# Reading an antibody interface on an HPr family protein

The target, an HPr family phosphocarrier protein from Bacillaceae: MKKEVAFTLTQDFNYHDQLTQLVQEANRFNSYILMKYKNLQINVKSFLSIRILRISKGETLNIFADGNDAERAIDHISSFLIKKGIILGESNVSKNQDV

The starting antibody Fv: VH: QVQLVQSGAEVKKPGASVKVSCKASGYTFKKFRINWVRQATGQGLEWMGWMMPLIDKSGYAQKFQGRVTMTRNTSISTAYMELSSLRSEDTAVYYCARLANLDGSDSGYALDVWGQGTTVTVSS VL: QSVLTQPPSVSAAPGQKVTISCSGSSSKVAKLAIYWYQQLPGTAPKLLIYSNSKRPSGIPDRFSGSKSGTSATLGITGLQTGDEADYYCGTLDDSRSVRIVFGGGTKLTVL

Backbone model:
Amino acid sequence: MKKEVAFTLTQDFNYHDQLTQLVQEANRFNSYILMKYKNLQINVKSFLSIRILRISKGETLNIFADGNDAERAIDHISSFLIKKGIILGESNVSKNQDV
Amino acid sequence: QVQLVQSGAEVKKPGASVKVSCKASGYTFKKFRINWVRQATGQGLEWMGWMMPLIDKSGYAQKFQGRVTMTRNTSISTAYMELSSLRSEDTAVYYCARLANLDGSDSGYALDVWGQGTTVTVSS
Amino acid sequence: QSVLTQPPSVSAAPGQKVTISCSGSSSKVAKLAIYWYQQLPGTAPKLLIYSNSKRPSGIPDRFSGSKSGTSATLGITGLQTGDEADYYCGTLDDSRSVRIVFGGGTKLTVL
């Protein structure tokens, strides 16, 4: 199963601690998880890949997941971003894609 | 369809408290903030605060700090606003409204769906 | 207090155009999105315009919004008697505390 969701940030997402926590949360799931940002595709489960990431307020990132728990993984990452105040809440725009 | 349905009208005496409920349907309740807004008869809209159901966190307008409590029960998709030490000037219609991102941008957040309103009358 | 100032009332005849202004007292307002709400008598407010100029689904294009600096304008063309309502501008300050501010409201009378 594949799922992809876009997030536009209301706060900067470049704090080392928050990025580290995102990696930890992503590693709870079996799905393959990518962050797509501009021309970059970054494995969200890799500390080395994600450490260099700098995303500013107003920019959009996509989270792609492929696996049996892909929907749960995306839902968990969305909740993480809301909890940390990186976004204010979920979007009313339809963005689920089943492949 | 997204819908917010509020509890019925209340009549209270000065010094009492009131608790208004706001039941959500048609969306994932915990992932959208609920705002509370009141309006006295013939007056404008007054923002009271927001409630983040995901982690049971709230932010209040300074005017209401110490008198208002905003809570929720995620299992029944319901938000609550309780106002204590009521005075006659608290007589108003109280609205809940959902904060949603309508276009995916950082400027697309708006109060897109409102409850029908709950009239609270404070009189002796 | 509101930092958004609206005229208390405006009026125009059916079929005409009217504009309703909304002026921010702080330079911060220049960087914030402006929203417009319509409140028909006895009803809850309804979102009319968001992000300065965008219409949600179901709002006819005779309603328009614009913003320049700290000033915003709601435009209504082809006025109908059913447009008689109170109109509120608002803004969301998405800084650390996230606050919503409403203007004082404008009563539109269709004569």

The site spanned a target helix carrying D75, S79, I82 and K83, the following loop from L88 to N92, and a neighboring patch around T8, T10 and K57. CDR-H2 lay against the helix, CDR-H1 bridged helix and loop, and CDR-H3 and CDR-L3 covered the loop and the patch.

All structures and outcomes here were computed, not measured. Binder residues are marked heavy-chain or light-chain and numbered sequentially along each chain, not by an antibody scheme. The starting design served as the first running best.

## CDR-H1 and CDR-H3 along the target loop

Predicted affinity fell after heavy-chain R98->N and S105->M, relative to the start. The arginine had hydrogen-bonded to target N92, while the serine had only grazed target T8. The candidate could not be placed reliably on the target, so its contacts were unknown, and neither mutation could be blamed alone.

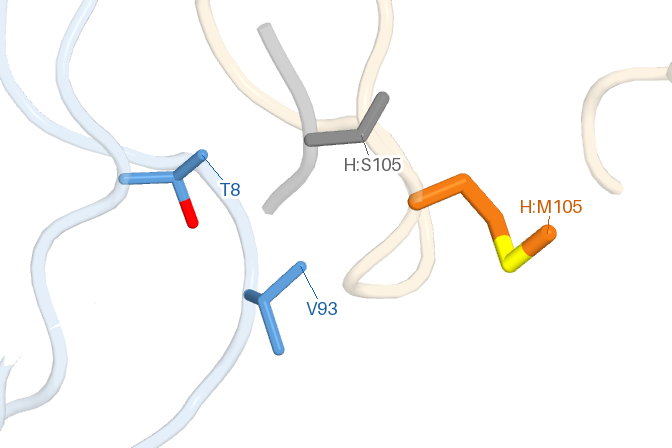
Heavy-chain S105->M, overlaid on the earlier pose, with the old side chain in gray, the new one in orange, and target T8 and V93 in blue. Dashes in these pictures mark polar contacts in a single prediction; the text counts only contacts that most of the models share.

Heavy-chain K31->Y had a favorable effect on predicted binding and was carried forward. The lysine had formed salt bridges with target D75 and E90. Tyrosine kept the backbone hydrogen bond to E90, hydrogen-bonded to D75, and also lay against K3 and V5 on a target strand. Next door, heavy-chain K30 gained a salt bridge with target E71, and heavy-chain R33 a hydrogen bond to target L88, though some contacts elsewhere were lost. Despite the nearby acids, this spot seemed to suit a broad ring better than a positive charge.

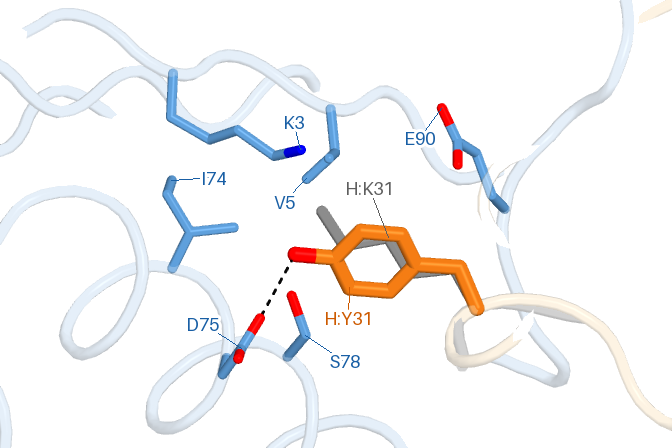
Heavy-chain K31->Y among target K3, V5, D75 and E90, with the old binder overlaid on the new pose.

Heavy-chain R33->Q appeared to hurt modelled binding badly. Arginine had both rested against target L88 and hydrogen-bonded to its backbone. Glutamine hardly reached that leucine, and heavy-chain Y109 also lost its contact with target T10. The shorter side chain probably could not span the gap.

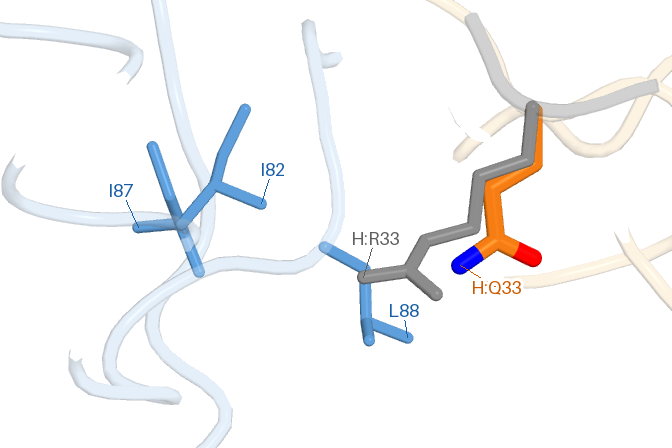
Heavy-chain R33->Q beside target I82, I87 and L88.

Together, heavy-chain N101->Y and Y109->K pushed predicted binding downward. The new tyrosine at 101 preserved the contacts with target S91 and N92 and added one with T8. Lysine at 109 still met target L88, but gave up the old ring's contact with T10 and its hydrogen bond to the T8 backbone. Heavy-chain G104 lost its backbone hydrogen bonds too. Either mutation could have been responsible.

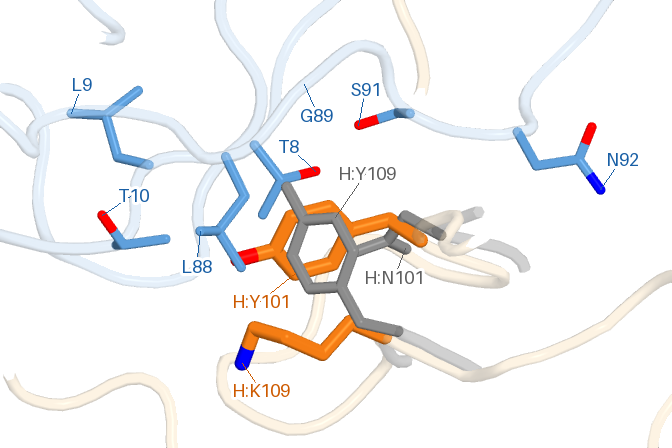
Heavy-chain N101->Y and Y109->K with target T8, T10, L88, S91 and N92.

## Around CDR-L2 and CDR-H2

With light-chain P56->N in place, the binder was predicted to match the running best. Neither residue made lasting contact with the target from this CDR-L2 position, which likely explained the tie. The mutation was not kept.

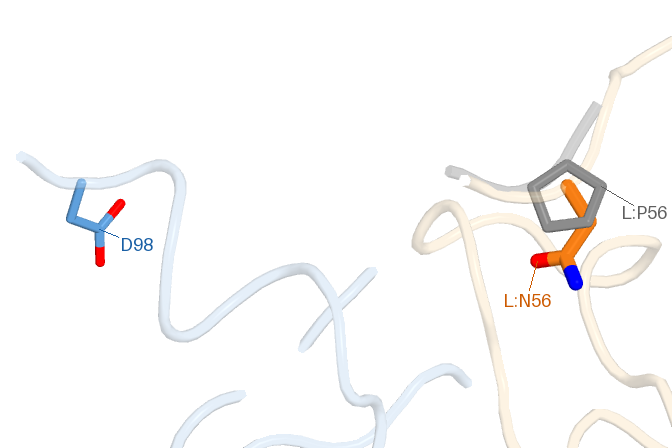
Light-chain P56->N, shown with target D98.

Computed affinity dropped sharply following heavy-chain I55->P. Isoleucine had nestled against S79, I82 and K83 on the target helix, and the proline candidate yielded no trustworthy pose. Proline restricts the backbone and lacks an amide hydrogen, so it may have distorted CDR-H2 as well as removing a hydrophobic contact.

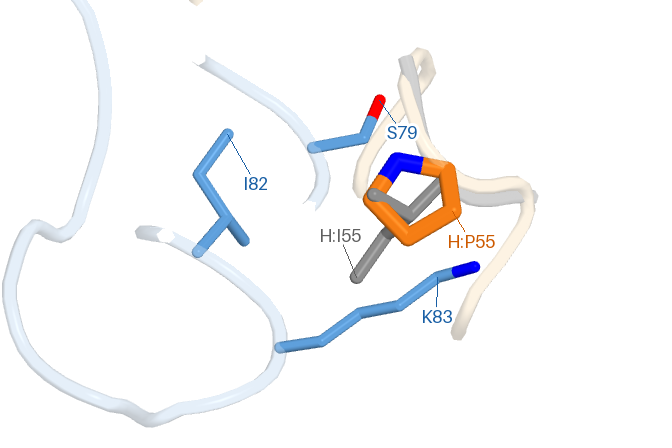
Heavy-chain I55->P, overlaid on the earlier pose, near target S79, I82 and K83.

## Target L88, N92 and the periphery

The effect of heavy-chain R33->Y with light-chain V98->W was unfavorable for predicted binding. Both new rings touched target L88, as their predecessors had, and tryptophan also reached target T10. However, the arginine's hydrogen bond to the L88 backbone disappeared, along with some contacts elsewhere. This fitted the glutamine result in suggesting that the bond mattered, although the bulky tryptophan could also have contributed.

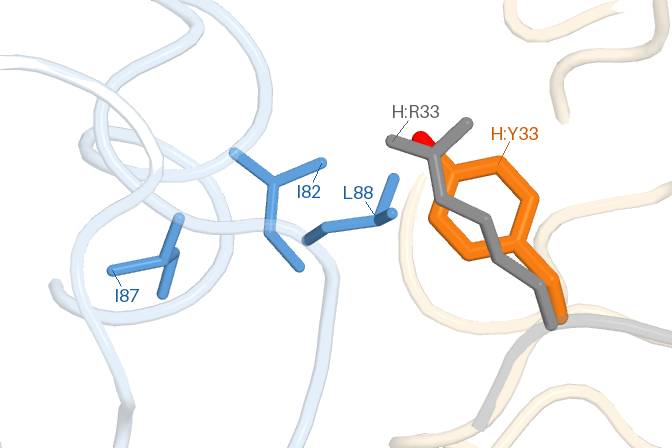
Heavy-chain R33->Y next to target I82, I87 and L88.

Heavy-chain A100->M looked neutral for modelled binding. Alanine had just brushed target N92, and methionine settled against it. A greasy side chain on a polar amide probably offered little, and alanine stayed.

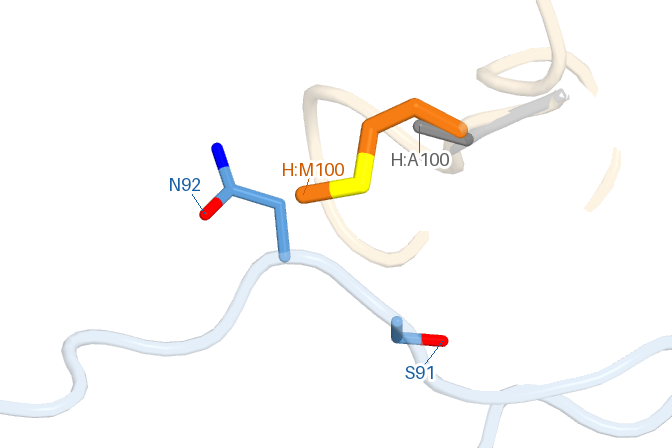
Heavy-chain A100->M alongside target S91 and N92.

Heavy-chain Y109->N moved predicted binding essentially nowhere. Asparagine held on to target L88 but lost the tyrosine's contacts with T8 and T10. Heavy-chain G104 also let go of target T8, while heavy-chain N101 picked it up and light-chain D94 closed on target L88. Those shifts may have balanced out, and tyrosine was retained.

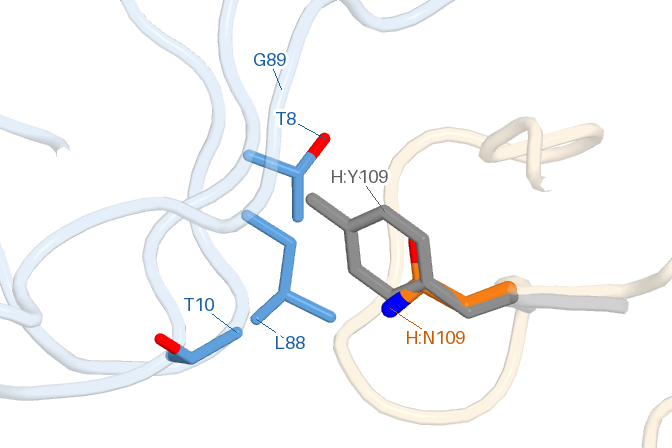
Heavy-chain Y109->N among target T8, T10, L88 and G89.

Carrying light-chain R55->N, the binder was level with the running best in the predictions. This CDR-L2 position had no persistent target contact before or after, so its charge apparently mattered little. The mutation was left behind.

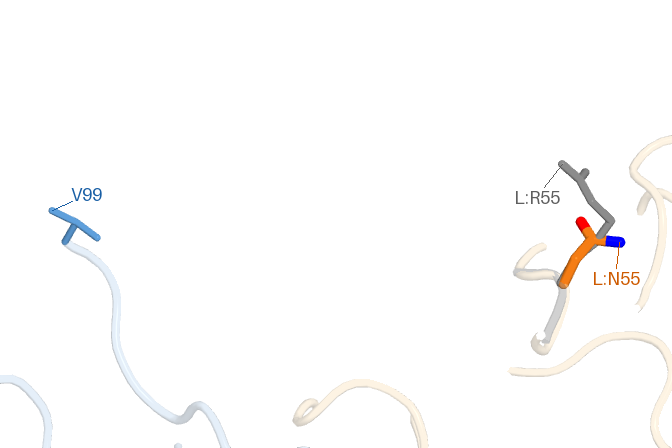
Light-chain R55->N, shown with target V99.

## The helix face and the tip of CDR-H3

Against the running best, predicted affinity decreased steeply after heavy-chain L54->P and R98->G. Leucine had lain along target D75, S78 and S79, whereas the arginine by now only skimmed target N92. No dependable pose emerged. Proline stiffens a backbone and glycine loosens it, so either could have disturbed its loop.

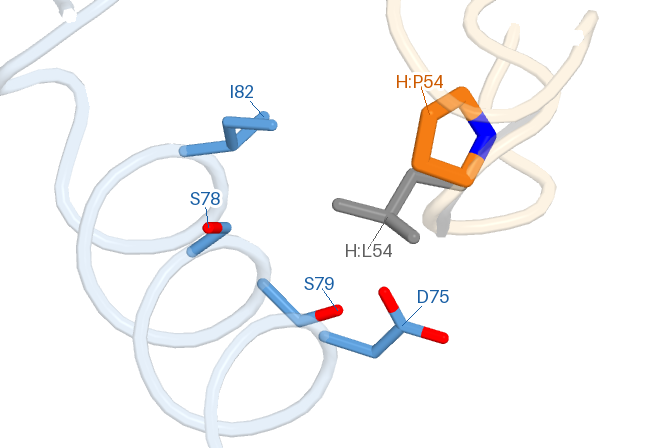
Heavy-chain L54->P, overlaid on the earlier pose, by target D75, S78, S79 and I82.

Heavy-chain G104->D was neutral in its effect on computed binding. Glycine had hydrogen-bonded through its backbone to target T8 and T60. Aspartate instead bonded to target S91 and S94 and leaned on V93. The loop tip seemingly traded one set of partners for a comparable one, and glycine remained.

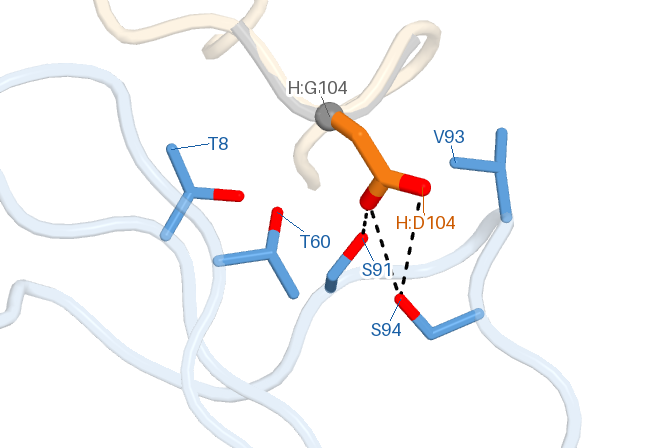
Heavy-chain G104->D with target T8, T60, S91, V93 and S94.

Heavy-chain Y31->F seemed to leave predicted binding about where it was. Phenylalanine lost the hydrogen bond to target D75 and the contact with K3, but kept those with V5 and E90. This suggested that the ring, more than its hydroxyl, was behind the earlier gain. Tyrosine stayed in the running best.

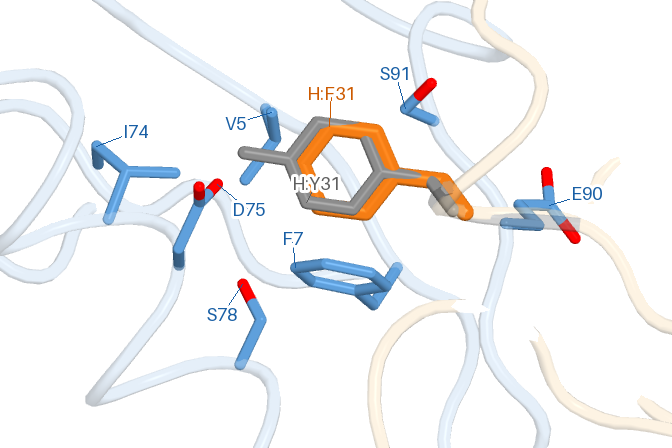
Heavy-chain Y31->F near target V5, F7, D75 and E90.

Heavy-chain I55->D drove modelled binding down. Where isoleucine had covered target S79, I82 and K83, aspartate made only glancing contact with the first two and formed no salt bridge with the lysine. Taken with the proline result, this pointed to a need for hydrophobic bulk against the helix.

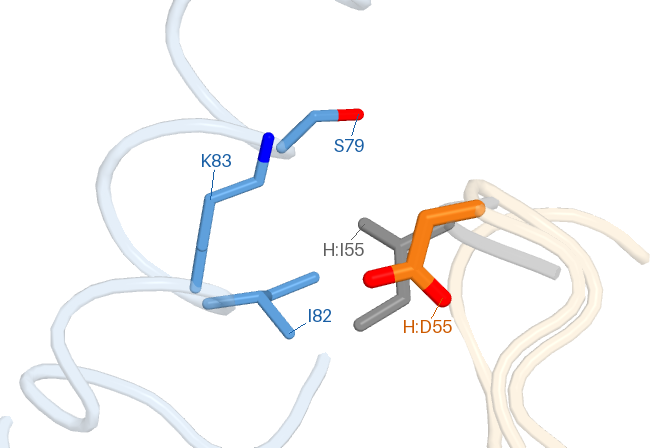
Heavy-chain I55->D facing target S79, I82 and K83.

## CDR-L3 and the heavy-chain contacts from L88 to N92

With light-chain D94->T, the binder was predicted to outperform the running best, and took its place. The aspartate had paired with target K57 in the starting design, but by this stage merely grazed T10 and L88. Threonine sat properly against target L88. A small, uncharged side chain with a methyl group plausibly suited that leucine better than a carboxylate did.

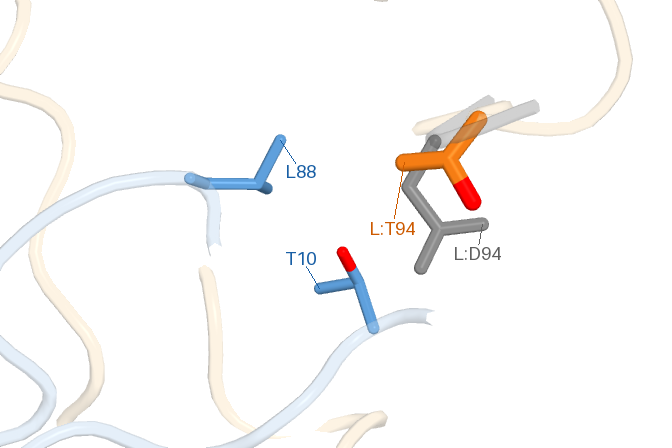
Light-chain D94->T beside target T10 and L88.

Predicted affinity rose following heavy-chain F32->H and light-chain S95->D, and both were carried forward. Histidine stayed against target E90 and hydrogen-bonded to N92, which phenylalanine had only rested on. Aspartate hydrogen-bonded to target Q11, where serine had found no stable partner. Each gave a target amide a polar companion, but their shares of the gain could not be separated.

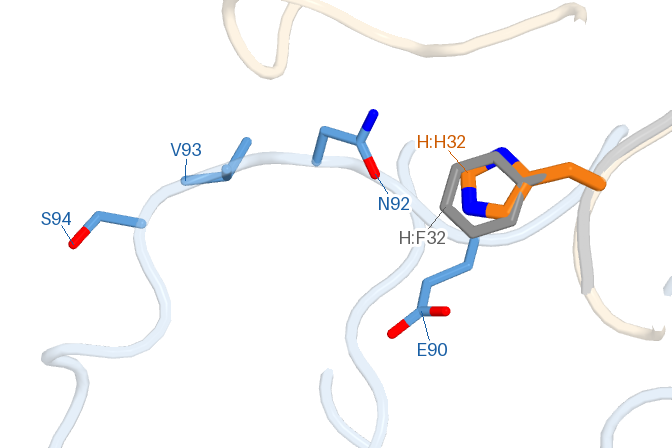
Heavy-chain F32->H with target E90, N92, V93 and S94.

Heavy-chain Y109->T proved unfavorable for computed binding. Tyrosine had bonded to the target T8 backbone and covered T10 and L88, while threonine scarcely reached L88. Since the tolerated asparagine had kept hold of that leucine, losing it may have been decisive here. Lysine had kept it too in a poorer candidate, but alongside a second mutation.

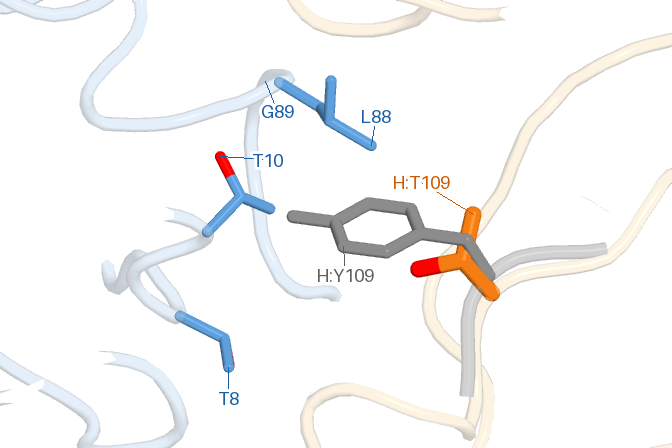
Heavy-chain Y109->T among target T8, T10, L88 and G89.

## The whole interface

The best design of the series combined heavy-chain K31->Y and F32->H with light-chain D94->T and S95->D. It ranked far above the start in predicted binding, and its interface was modelled with confidence.

Its sequence: VH: QVQLVQSGAEVKKPGASVKVSCKASGYTFKYHRINWVRQATGQGLEWMGWMMPLIDKSGYAQKFQGRVTMTRNTSISTAYMELSSLRSEDTAVYYCARLANLDGSDSGYALDVWGQGTTVTVSS VL: QSVLTQPPSVSAAPGQKVTISCSGSSSKVAKLAIYWYQQLPGTAPKLLIYSNSKRPSGIPDRFSGSKSGTSATLGITGLQTGDEADYYCGTLDTDRSVRIVFGGGTKLTVL

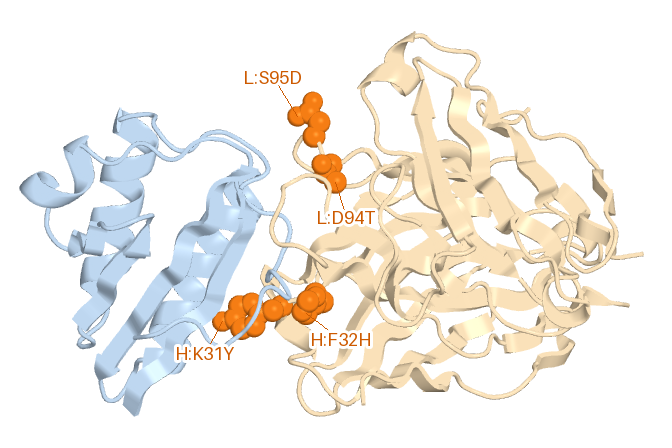
The final complex, with the target in pale blue, the binder in pale orange, and side chains that differ from the start as orange spheres.

On the helix side, the predictions favored an aromatic ring at heavy-chain 31, between target V5 and E90, and a hydrophobic isoleucine at heavy-chain 55. Around target L88, they favored arginine at heavy-chain 33 to reach the backbone, threonine over aspartate at light-chain 94, and tyrosine or asparagine at heavy-chain 109. Polar partners for target N92 and Q11, histidine at heavy-chain 32 and aspartate at light-chain 95, were favored as a pair.

The predictions were indifferent to the mutations tried in CDR-L2 and at heavy-chain 100 and 104. They argued against proline or aspartate at heavy-chain 55 and against side chains that fell short of target L88. Proline at heavy-chain 54 and replacement of heavy-chain R98 also looked risky, though those were only seen in double mutations.